Designing a minibinder against BolA-like protein 3

The target is BolA-like protein 3 from amniotes, and the sequence used may be one domain of it.

Target sequence: MFASQTEGELKVTQVLKEKFPRATAIKVTDISGGCGAMYEIKIESEEFKEKRTVQQHQMVNQALKEEIKGMHGLRIFTSVPKH

The site spans helical, strand and loop surfaces of the target. The binder is a helical protein of 94 residues.

Starting design: GLSSIIKKLYKNFKPEPPMDYHIFYLDVLDSLYDAGFISEEELDYIARELQEEFLKIRSFKKLKKIVELIVSGEFKSAKEFWKALKKIINEFRQ

The two are predicted to dock like this:
Amino acid sequence: MFASQTEGELKVTQVLKEKFPRATAIKVTDISGGCGAMYEIKIESEEFKEKRTVQQHQMVNQALKEEIKGMHGLRIFTSVPKH
Amino acid sequence: GLSSIIKKLYKNFKPEPPMDYHIFYLDVLDSLYDAGFISEEELDYIARELQEEFLKIRSFKKLKKIVELIVSGEFKSAKEFWKALKKIINEFRQ
């Protein structure tokens, strides 16, 4: 009946929206079977422009600095809008 | 050299569980790029591969040990570094 979005997915999404206000797409998926230990994050934002992929991932990790303390791992996909 | 960059980053970085062990290698790769040891394409490839490999390691003790082994090693090139890191990660898989 309900969407598959967990409370942890919602929280991480909310933090990313706050930290990346110019993001054009954010998708957070719990990849640990709902345990909140591992997430896949897809985020598209102008804020990643002119940065190497590693730096983009570092920006995401820093944005989630407090939430990461409860995580085992992240799978991060970053992109810059084409314009 | 390359190994001195890794040792310097480890000396100044106190890893905390568990994501700091994953994040440490992003700092390493970025520093190796800045120092001219890897291209941007190599950096992107290795970063994505490491992301997948570390998701397979569920033990914080193992993640800590992998970092310690890499920091204690000597590598003359990014190819040697990546080959050694892959080998060590494979030995700690569960």

At the start, binder helix 2 runs from the target's Met71 and His72 past Gln58 to Arg52. Binder helix 3 reaches from the target's Thr53 and Val54 to the strand carrying Arg75. All structures and binding outcomes here come from prediction, and none has been measured. Each round applies several substitutions together to the running best, so an outcome belongs to the whole set.

Round 1 tries D34Y/L43F/R48L. Binder Asp34 forms a salt bridge with the target's Arg52, while Leu43 rests on target Val54 and Arg48 grazes target Thr53. The set is strongly disfavored by the calculation. No reliable complex emerges, so there are no new contacts to read, though losing a charge pair while adding bulk may be costly.

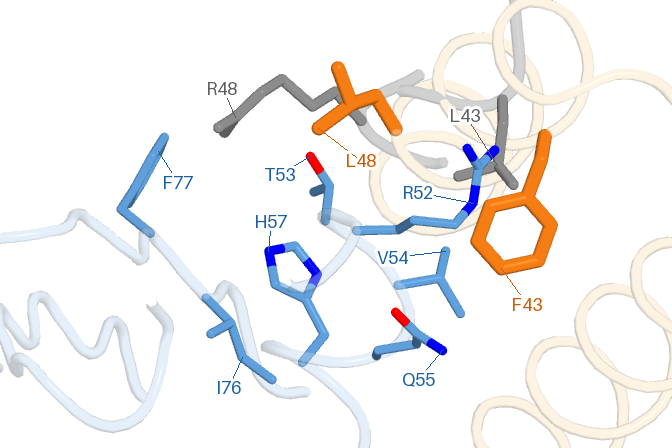
L43F and R48L near target Arg52, Thr53 and Val54, with old side chains gray, new ones orange and target residues blue. These views use one predicted model apiece and draw its polar contacts as dashes; the description keeps to bonds found in a majority of the models.

Round 2 makes A47E/E52M. Binder Ala47 lies just within reach of target Val54, and Glu52 lies against target Arg75 in a salt bridge. Predicted affinity decreases sharply, and the binder cannot be placed with confidence. Methionine cannot pair with arginine's charge, and glutamate may crowd the space that alanine occupied.

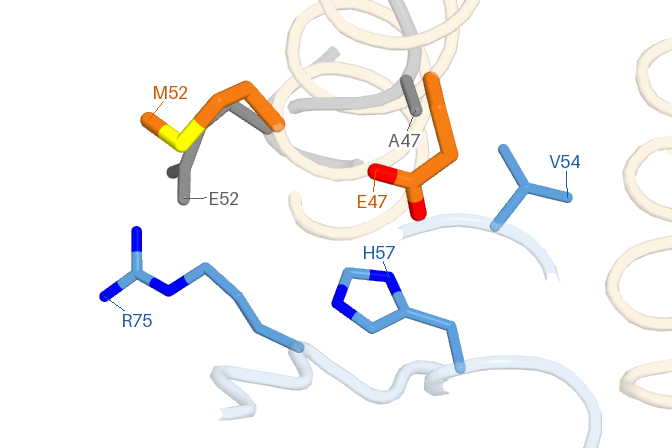
A47E and E52M with target Val54, His57 and Arg75.

Round 3 tests Q51M/E52Q. Both binder residues touch target Arg75, and Gln51 also hydrogen bonds to the backbone of target Ile76. The result is a large predicted loss, again without a dependable binding pose. The side chains keep roughly their size, which suggests that their polar chemistry matters.

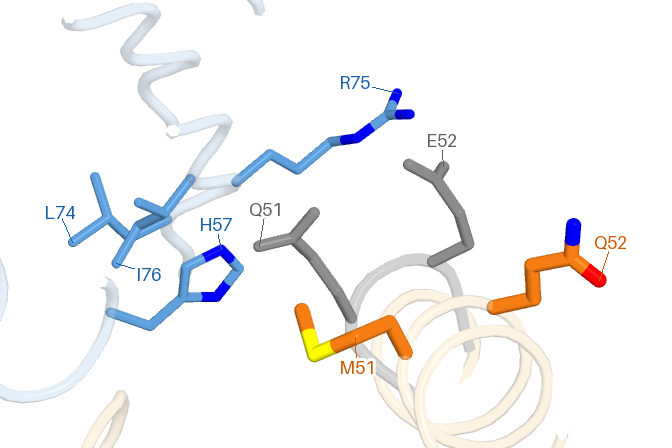
Q51M and E52Q beside target Arg75 and Ile76.

Round 4 brings R48E/L55F. Binder Arg48 brushes target Thr53, and Leu55 sits on the target's Met38, Gly73 and Arg75. This pair is predicted to diminish binding. Glu48 finds no stable partner, while Phe55 extends to target Ile31 and Leu74. Touching more of the target need not mean fitting it better.

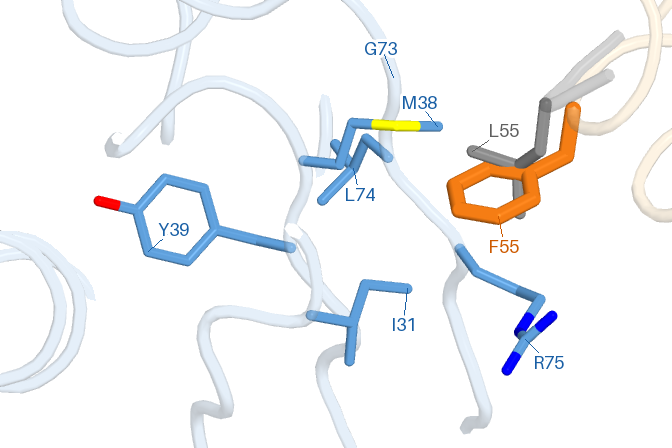
L55F among target Ile31, Met38, Gly73, Leu74 and Arg75.

Round 5 combines Q51R/F54G/I57V. Binder Gln51 bonds to the target's Ile76 backbone, Phe54 skims target His72, and the backbone of Ile57 hydrogen bonds to that histidine. The design is far less likely to bind, by the model, and its placement is uncertain. Arg51 might repel target Arg75, and glycine could loosen the binder's helix.

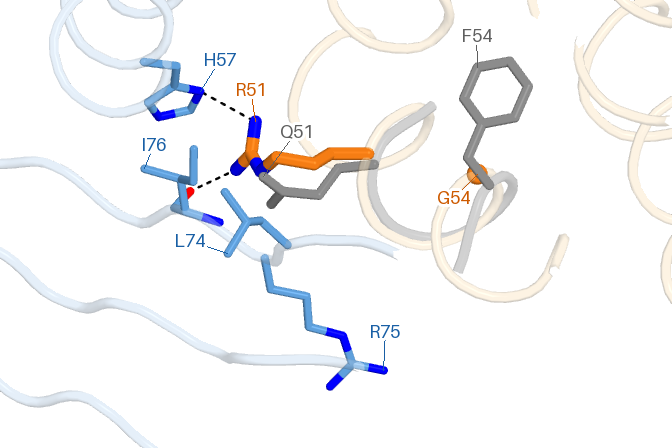
Q51R and F54G near target His57, Leu74, Arg75 and Ile76.

Round 6 introduces H22Q/R48Y into what is still the starting design. Binder His22 has no lasting target contact, and Arg48 only grazes target Thr53. Predicted affinity increases greatly, and this becomes the running best. Gln22 hydrogen bonds to the backbone of target Leu74. Tyr48 lies against the target's Thr53, His57 and Phe77 and hydrogen bonds to His57. Both positions go from nearly idle to engaged, so either could explain the gain.

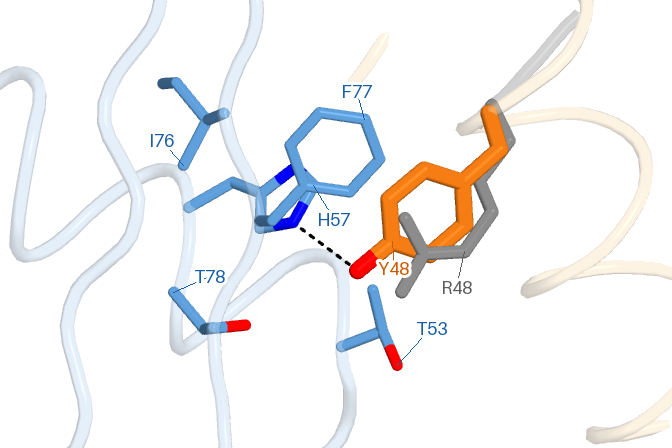
R48Y with target Thr53, His57, Ile76, Phe77 and Thr78.

Round 7 applies D27N/L43E. Binder Asp27 hydrogen bonds to target Gln58, and Leu43 now touches the target's Arg52 and Val54. The pair is strongly favored by the calculation and is carried forward. Asn27 keeps the hydrogen bond, while Glu43 adds a salt bridge to Arg52 and still touches Val54. Glutamate plausibly suits this spot because its methylene groups can meet the valine while its carboxylate meets the arginine.

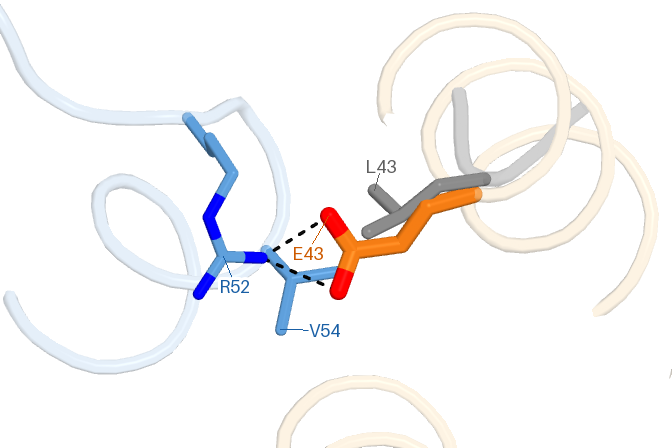
L43E beside target Arg52 and Val54.

Round 8 tries L29K/D30E/I57L. Binder Leu29 covers target Val54, Asp30 pairs with target Arg52, and the Ile57 backbone bonds to target His72. A large predicted loss follows. Glu30 preserves the salt bridge, but Lys29 scarcely reaches Val54 and Leu57 loses its hold on the target. Those weakened contacts, or a positive charge near Arg52, may be responsible.

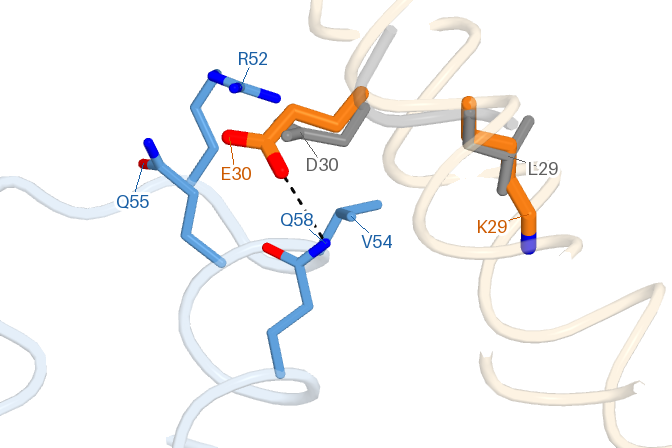
D30E and L29K near target Arg52, Val54, Gln55 and Gln58.

Round 9 tests P18L/E52M. Binder Pro18 rests on target His72, and Glu52 forms its salt bridge with target Arg75. Predicted affinity decreases. Both replacements still touch their partners, but the salt bridge is gone, as is the bond from binder Ile57 to His72. Every set that neutralizes Glu52 has fared worse, hinting that its charge is useful.

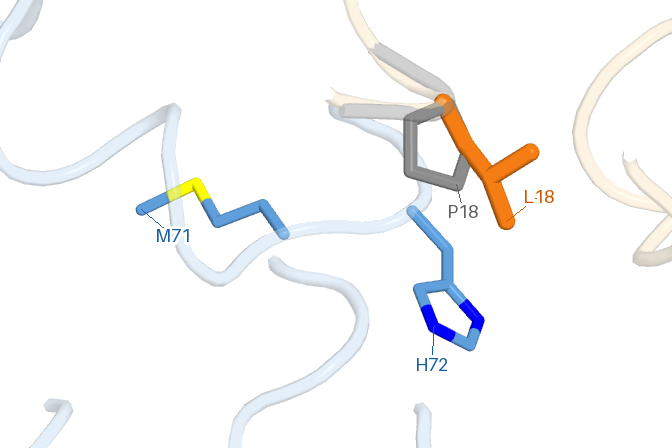
P18L next to target Met71 and His72.

Round 10 makes Q22N/Y48R. Binder Gln22 bonds to the target's Leu74 backbone, and Tyr48 contacts target Thr53, His57 and Phe77. The calculation disfavors the pair. Asn22, one methylene shorter, apparently cannot reach far enough to keep the bond. Arg48 again merely brushes Thr53, and binder Asp44 loses its hydrogen bond to that residue.

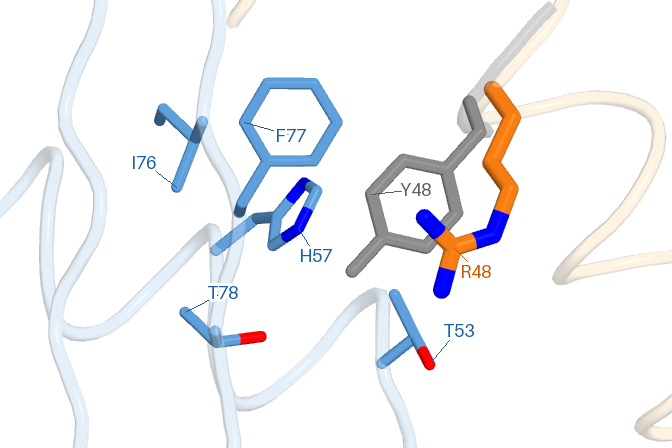
Y48R with target Thr53, His57, Ile76, Phe77 and Thr78.

Round 11 brings F54Q/L63I. Both original binder residues touch target His72 only lightly. The design is less likely to bind, by the model. Gln54 gains hydrogen bonding with His72 and Ile63 remains marginal, but binder Tyr48 loses its bond to target His57, and Pro17 leaves target Lys69. Removing the phenylalanine may disturb the binder's own packing, offsetting the local gain.

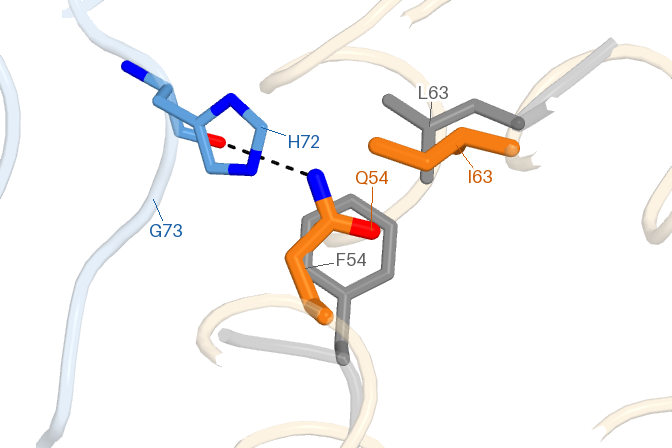
F54Q and L63I near target His72 and Gly73.

Round 12 tries E43S/Y48L. Binder Glu43 engages target Arg52 and Val54, while Tyr48 lies on target Thr53, His57 and Phe77. Predicted affinity is about unchanged, and the running best stays. Both new residues make only faint contact, and binder Asp44 gains a bond to the target's Thr53 backbone. The contacts do not readily explain this tolerance, which shows that neither Glu43 nor Tyr48 is indispensable in the model.

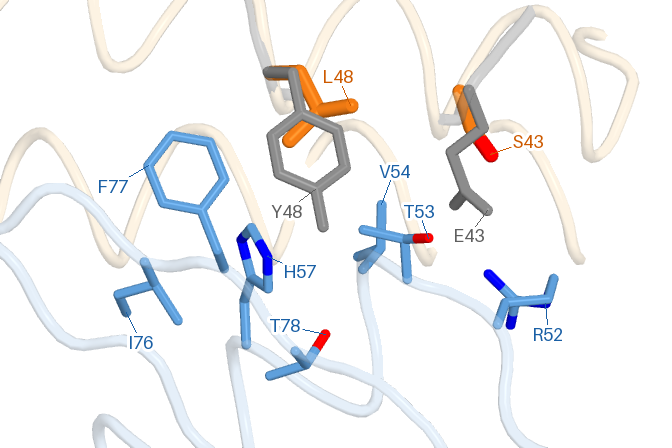
Y48L and E43S with target Arg52, Val54, His57 and Phe77.

Round 13 combines Y21I/Y25F/D34E. Neither binder tyrosine has a persistent target contact, and Asp34 by now only grazes target Arg52. The set is predicted to boost binding and becomes the running best. Ile21 and Phe25 stay off the interface, while Glu34 forms a salt bridge with Arg52. Its extra reach is the likeliest explanation, although the other substitutions could act within the binder.

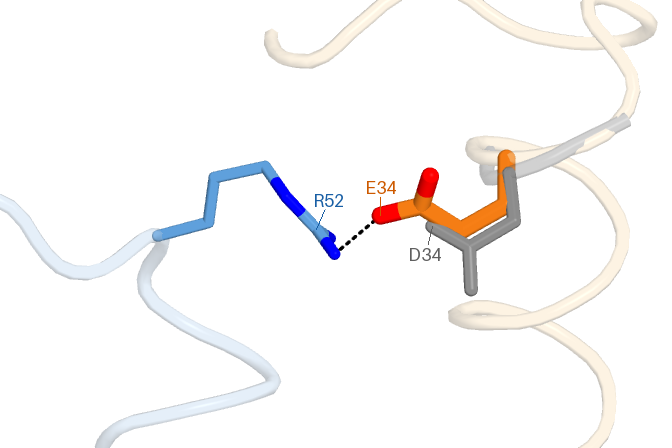
D34E beside target Arg52.

Round 14 applies D30V/E40R/L55W. Binder Asp30 pairs with target Arg52, Glu40 lies against that arginine, and Leu55 covers the target's Met38, Gly73, Leu74 and Arg75. Predicted affinity decreases steeply. Val30 touches target Val54, Arg40 puts a like charge against Arg52, and the salt bridges from binder positions 30 and 34 vanish. Trp55 reaches target Ile31 but leaves Gly73 and Leu74. Both charge and shape probably suffer.

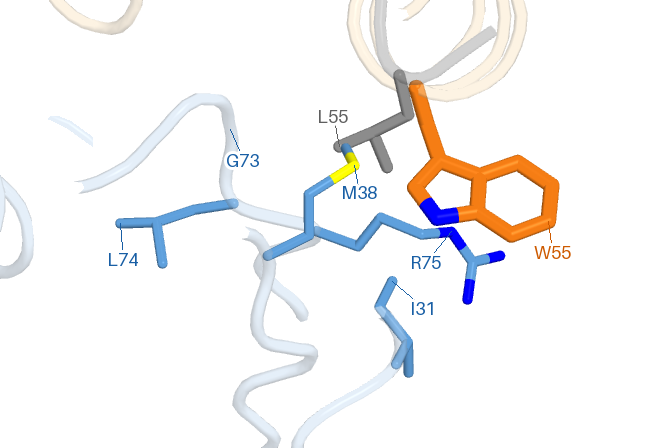
L55W among target Ile31, Met38, Gly73, Leu74 and Arg75.

Round 15 tests Q22R/L55F. Binder Gln22 holds the target's Leu74 backbone, and Leu55 sits across target Met38 and the stretch from Gly73 to Arg75. The outcome is a predicted loss. Arg22 bonds to target His57 instead. Phe55 adds target Ile31, but binder Glu52 no longer lies snugly against Arg75, as also happened with tryptophan. An aromatic ring here may crowd its neighbors.

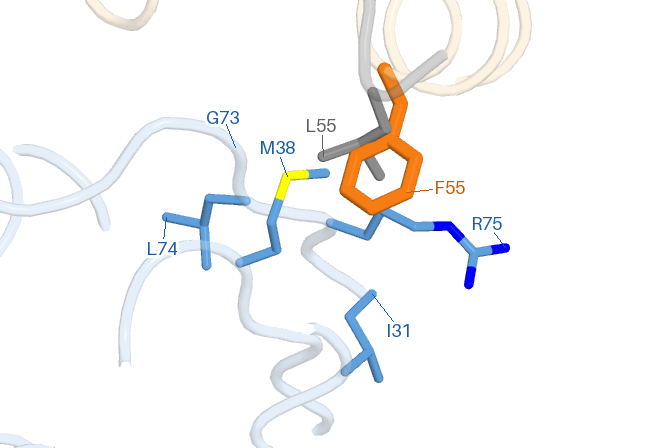
L55F with target Ile31, Met38, Gly73, Leu74 and Arg75.

Round 16 makes P17I/M19F/Y33E. Binder Pro17 touches target Ile68 and Lys69, and Tyr33 rests on target Arg52. Binder Met19 nestles among the target's Ile68, Met71, Gly73 and Leu74, with backbone hydrogen bonds to Met71 and His72. The set is disfavored by the calculation. Ile17 keeps the proline's contacts and Glu33 gains a salt bridge to Arg52, but Phe19 loses the backbone pairing and takes over target Asn61 from binder Ile23. The rigid ring may fit less well than flexible methionine.

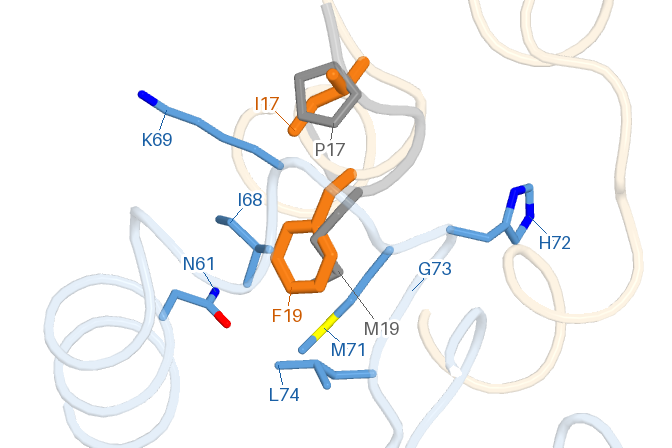
M19F and P17I near target Asn61, Ile68, Lys69, Met71 and His72.

Round 17 tries E43L/Y48E/L63F. Binder Glu43 meets target Arg52 and Val54, Tyr48 meets target Thr53, His57 and Phe77, and Leu63 skims target His72. The design is much less likely to bind, by the model. Leu43 hardly reaches Arg52, and neither Glu48 nor Phe63 keeps a target contact. Since round 12 tolerated similar lost contacts, the cause may lie in the residues introduced, such as a charge at position 48 beside a partly nonpolar patch.

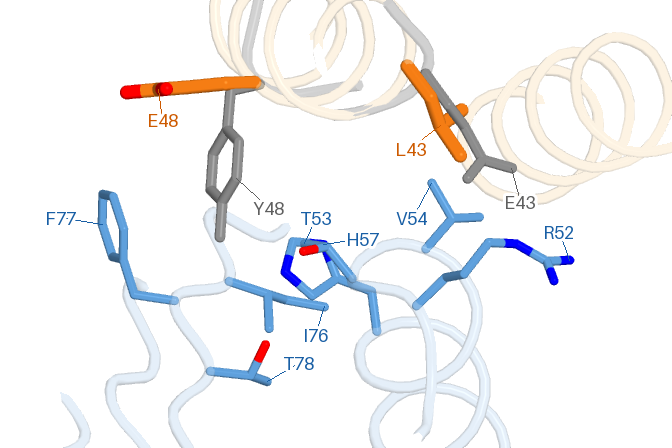
Y48E and E43L with target Arg52, Val54, His57 and Phe77.

Round 18 brings L29Y/L55V. Binder Leu29 rests on target Val54, and Leu55 on target Met38, Gly73, Leu74 and Arg75. These substitutions are predicted to diminish binding. Tyr29 loses contact with the target, and Val55 retains only Met38 and Arg75. Valine seems too short to span the patch that leucine covers.

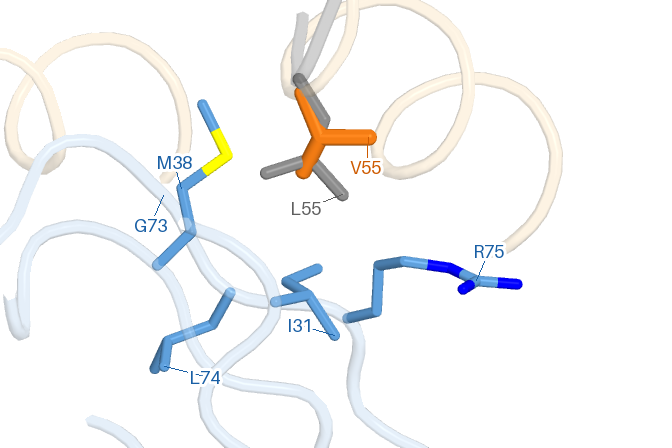
L55V among target Ile31, Met38, Gly73, Leu74 and Arg75.

The overall best is the design from round 13, carrying Y21I/H22Q/Y25F/D27N/D34E/L43E/R48Y. Its interface is modelled with confidence, and it represents a large predicted gain over the start.

Final design: GLSSIIKKLYKNFKPEPPMDIQIFFLNVLDSLYEAGFISEEEEDYIAYELQEEFLKIRSFKKLKKIVELIVSGEFKSAKEFWKALKKIINEFRQ

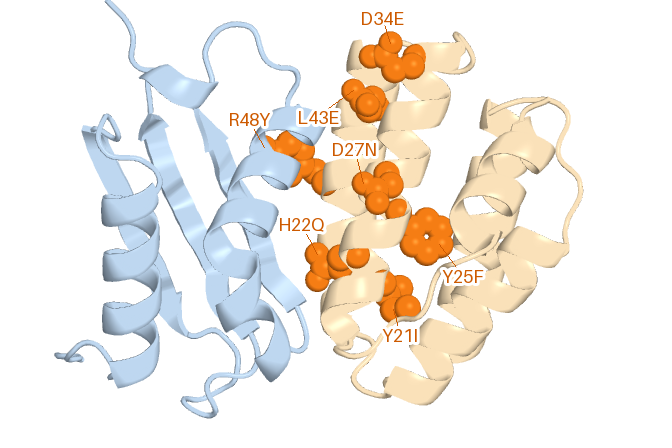
The final complex, with the target pale blue, the binder pale orange and side chains that differ from the start as orange spheres.

What this target wants must be inferred from grouped substitutions. The predictions favor acidic binder residues around its arginines: Asp30, Glu34 and Glu43 pair with target Arg52, with Glu40 alongside, and Glu52 pairs with target Arg75. They also favor amides long enough to reach the target's exposed strand backbone, with binder Gln22 bonding to Leu74 and Gln51 to Ile76. Binder Asn27 and Asp44 add hydrogen bonds to target Gln58 and Thr53.

On the nonpolar patches, the predictions favor aliphatic or flexible side chains of moderate size: binder Met19 by target Ile68 and Met71, Leu26 and Leu29 on target Val54, and Leu55 across target Met38 and Gly73 to Arg75. Binder Ile57 is worth keeping for its backbone bond to target His72. Tyrosine at binder position 48 suits the target's His57 and Phe77, although leucine is tolerated there when paired with Ser43.

The sets that the predictions disfavor suggest avoiding positive charge near either target arginine, a neutral residue at binder position 52, a charged one at 48, an aromatic ring at 19, 29 or 55, and shorter side chains at 22 or 55.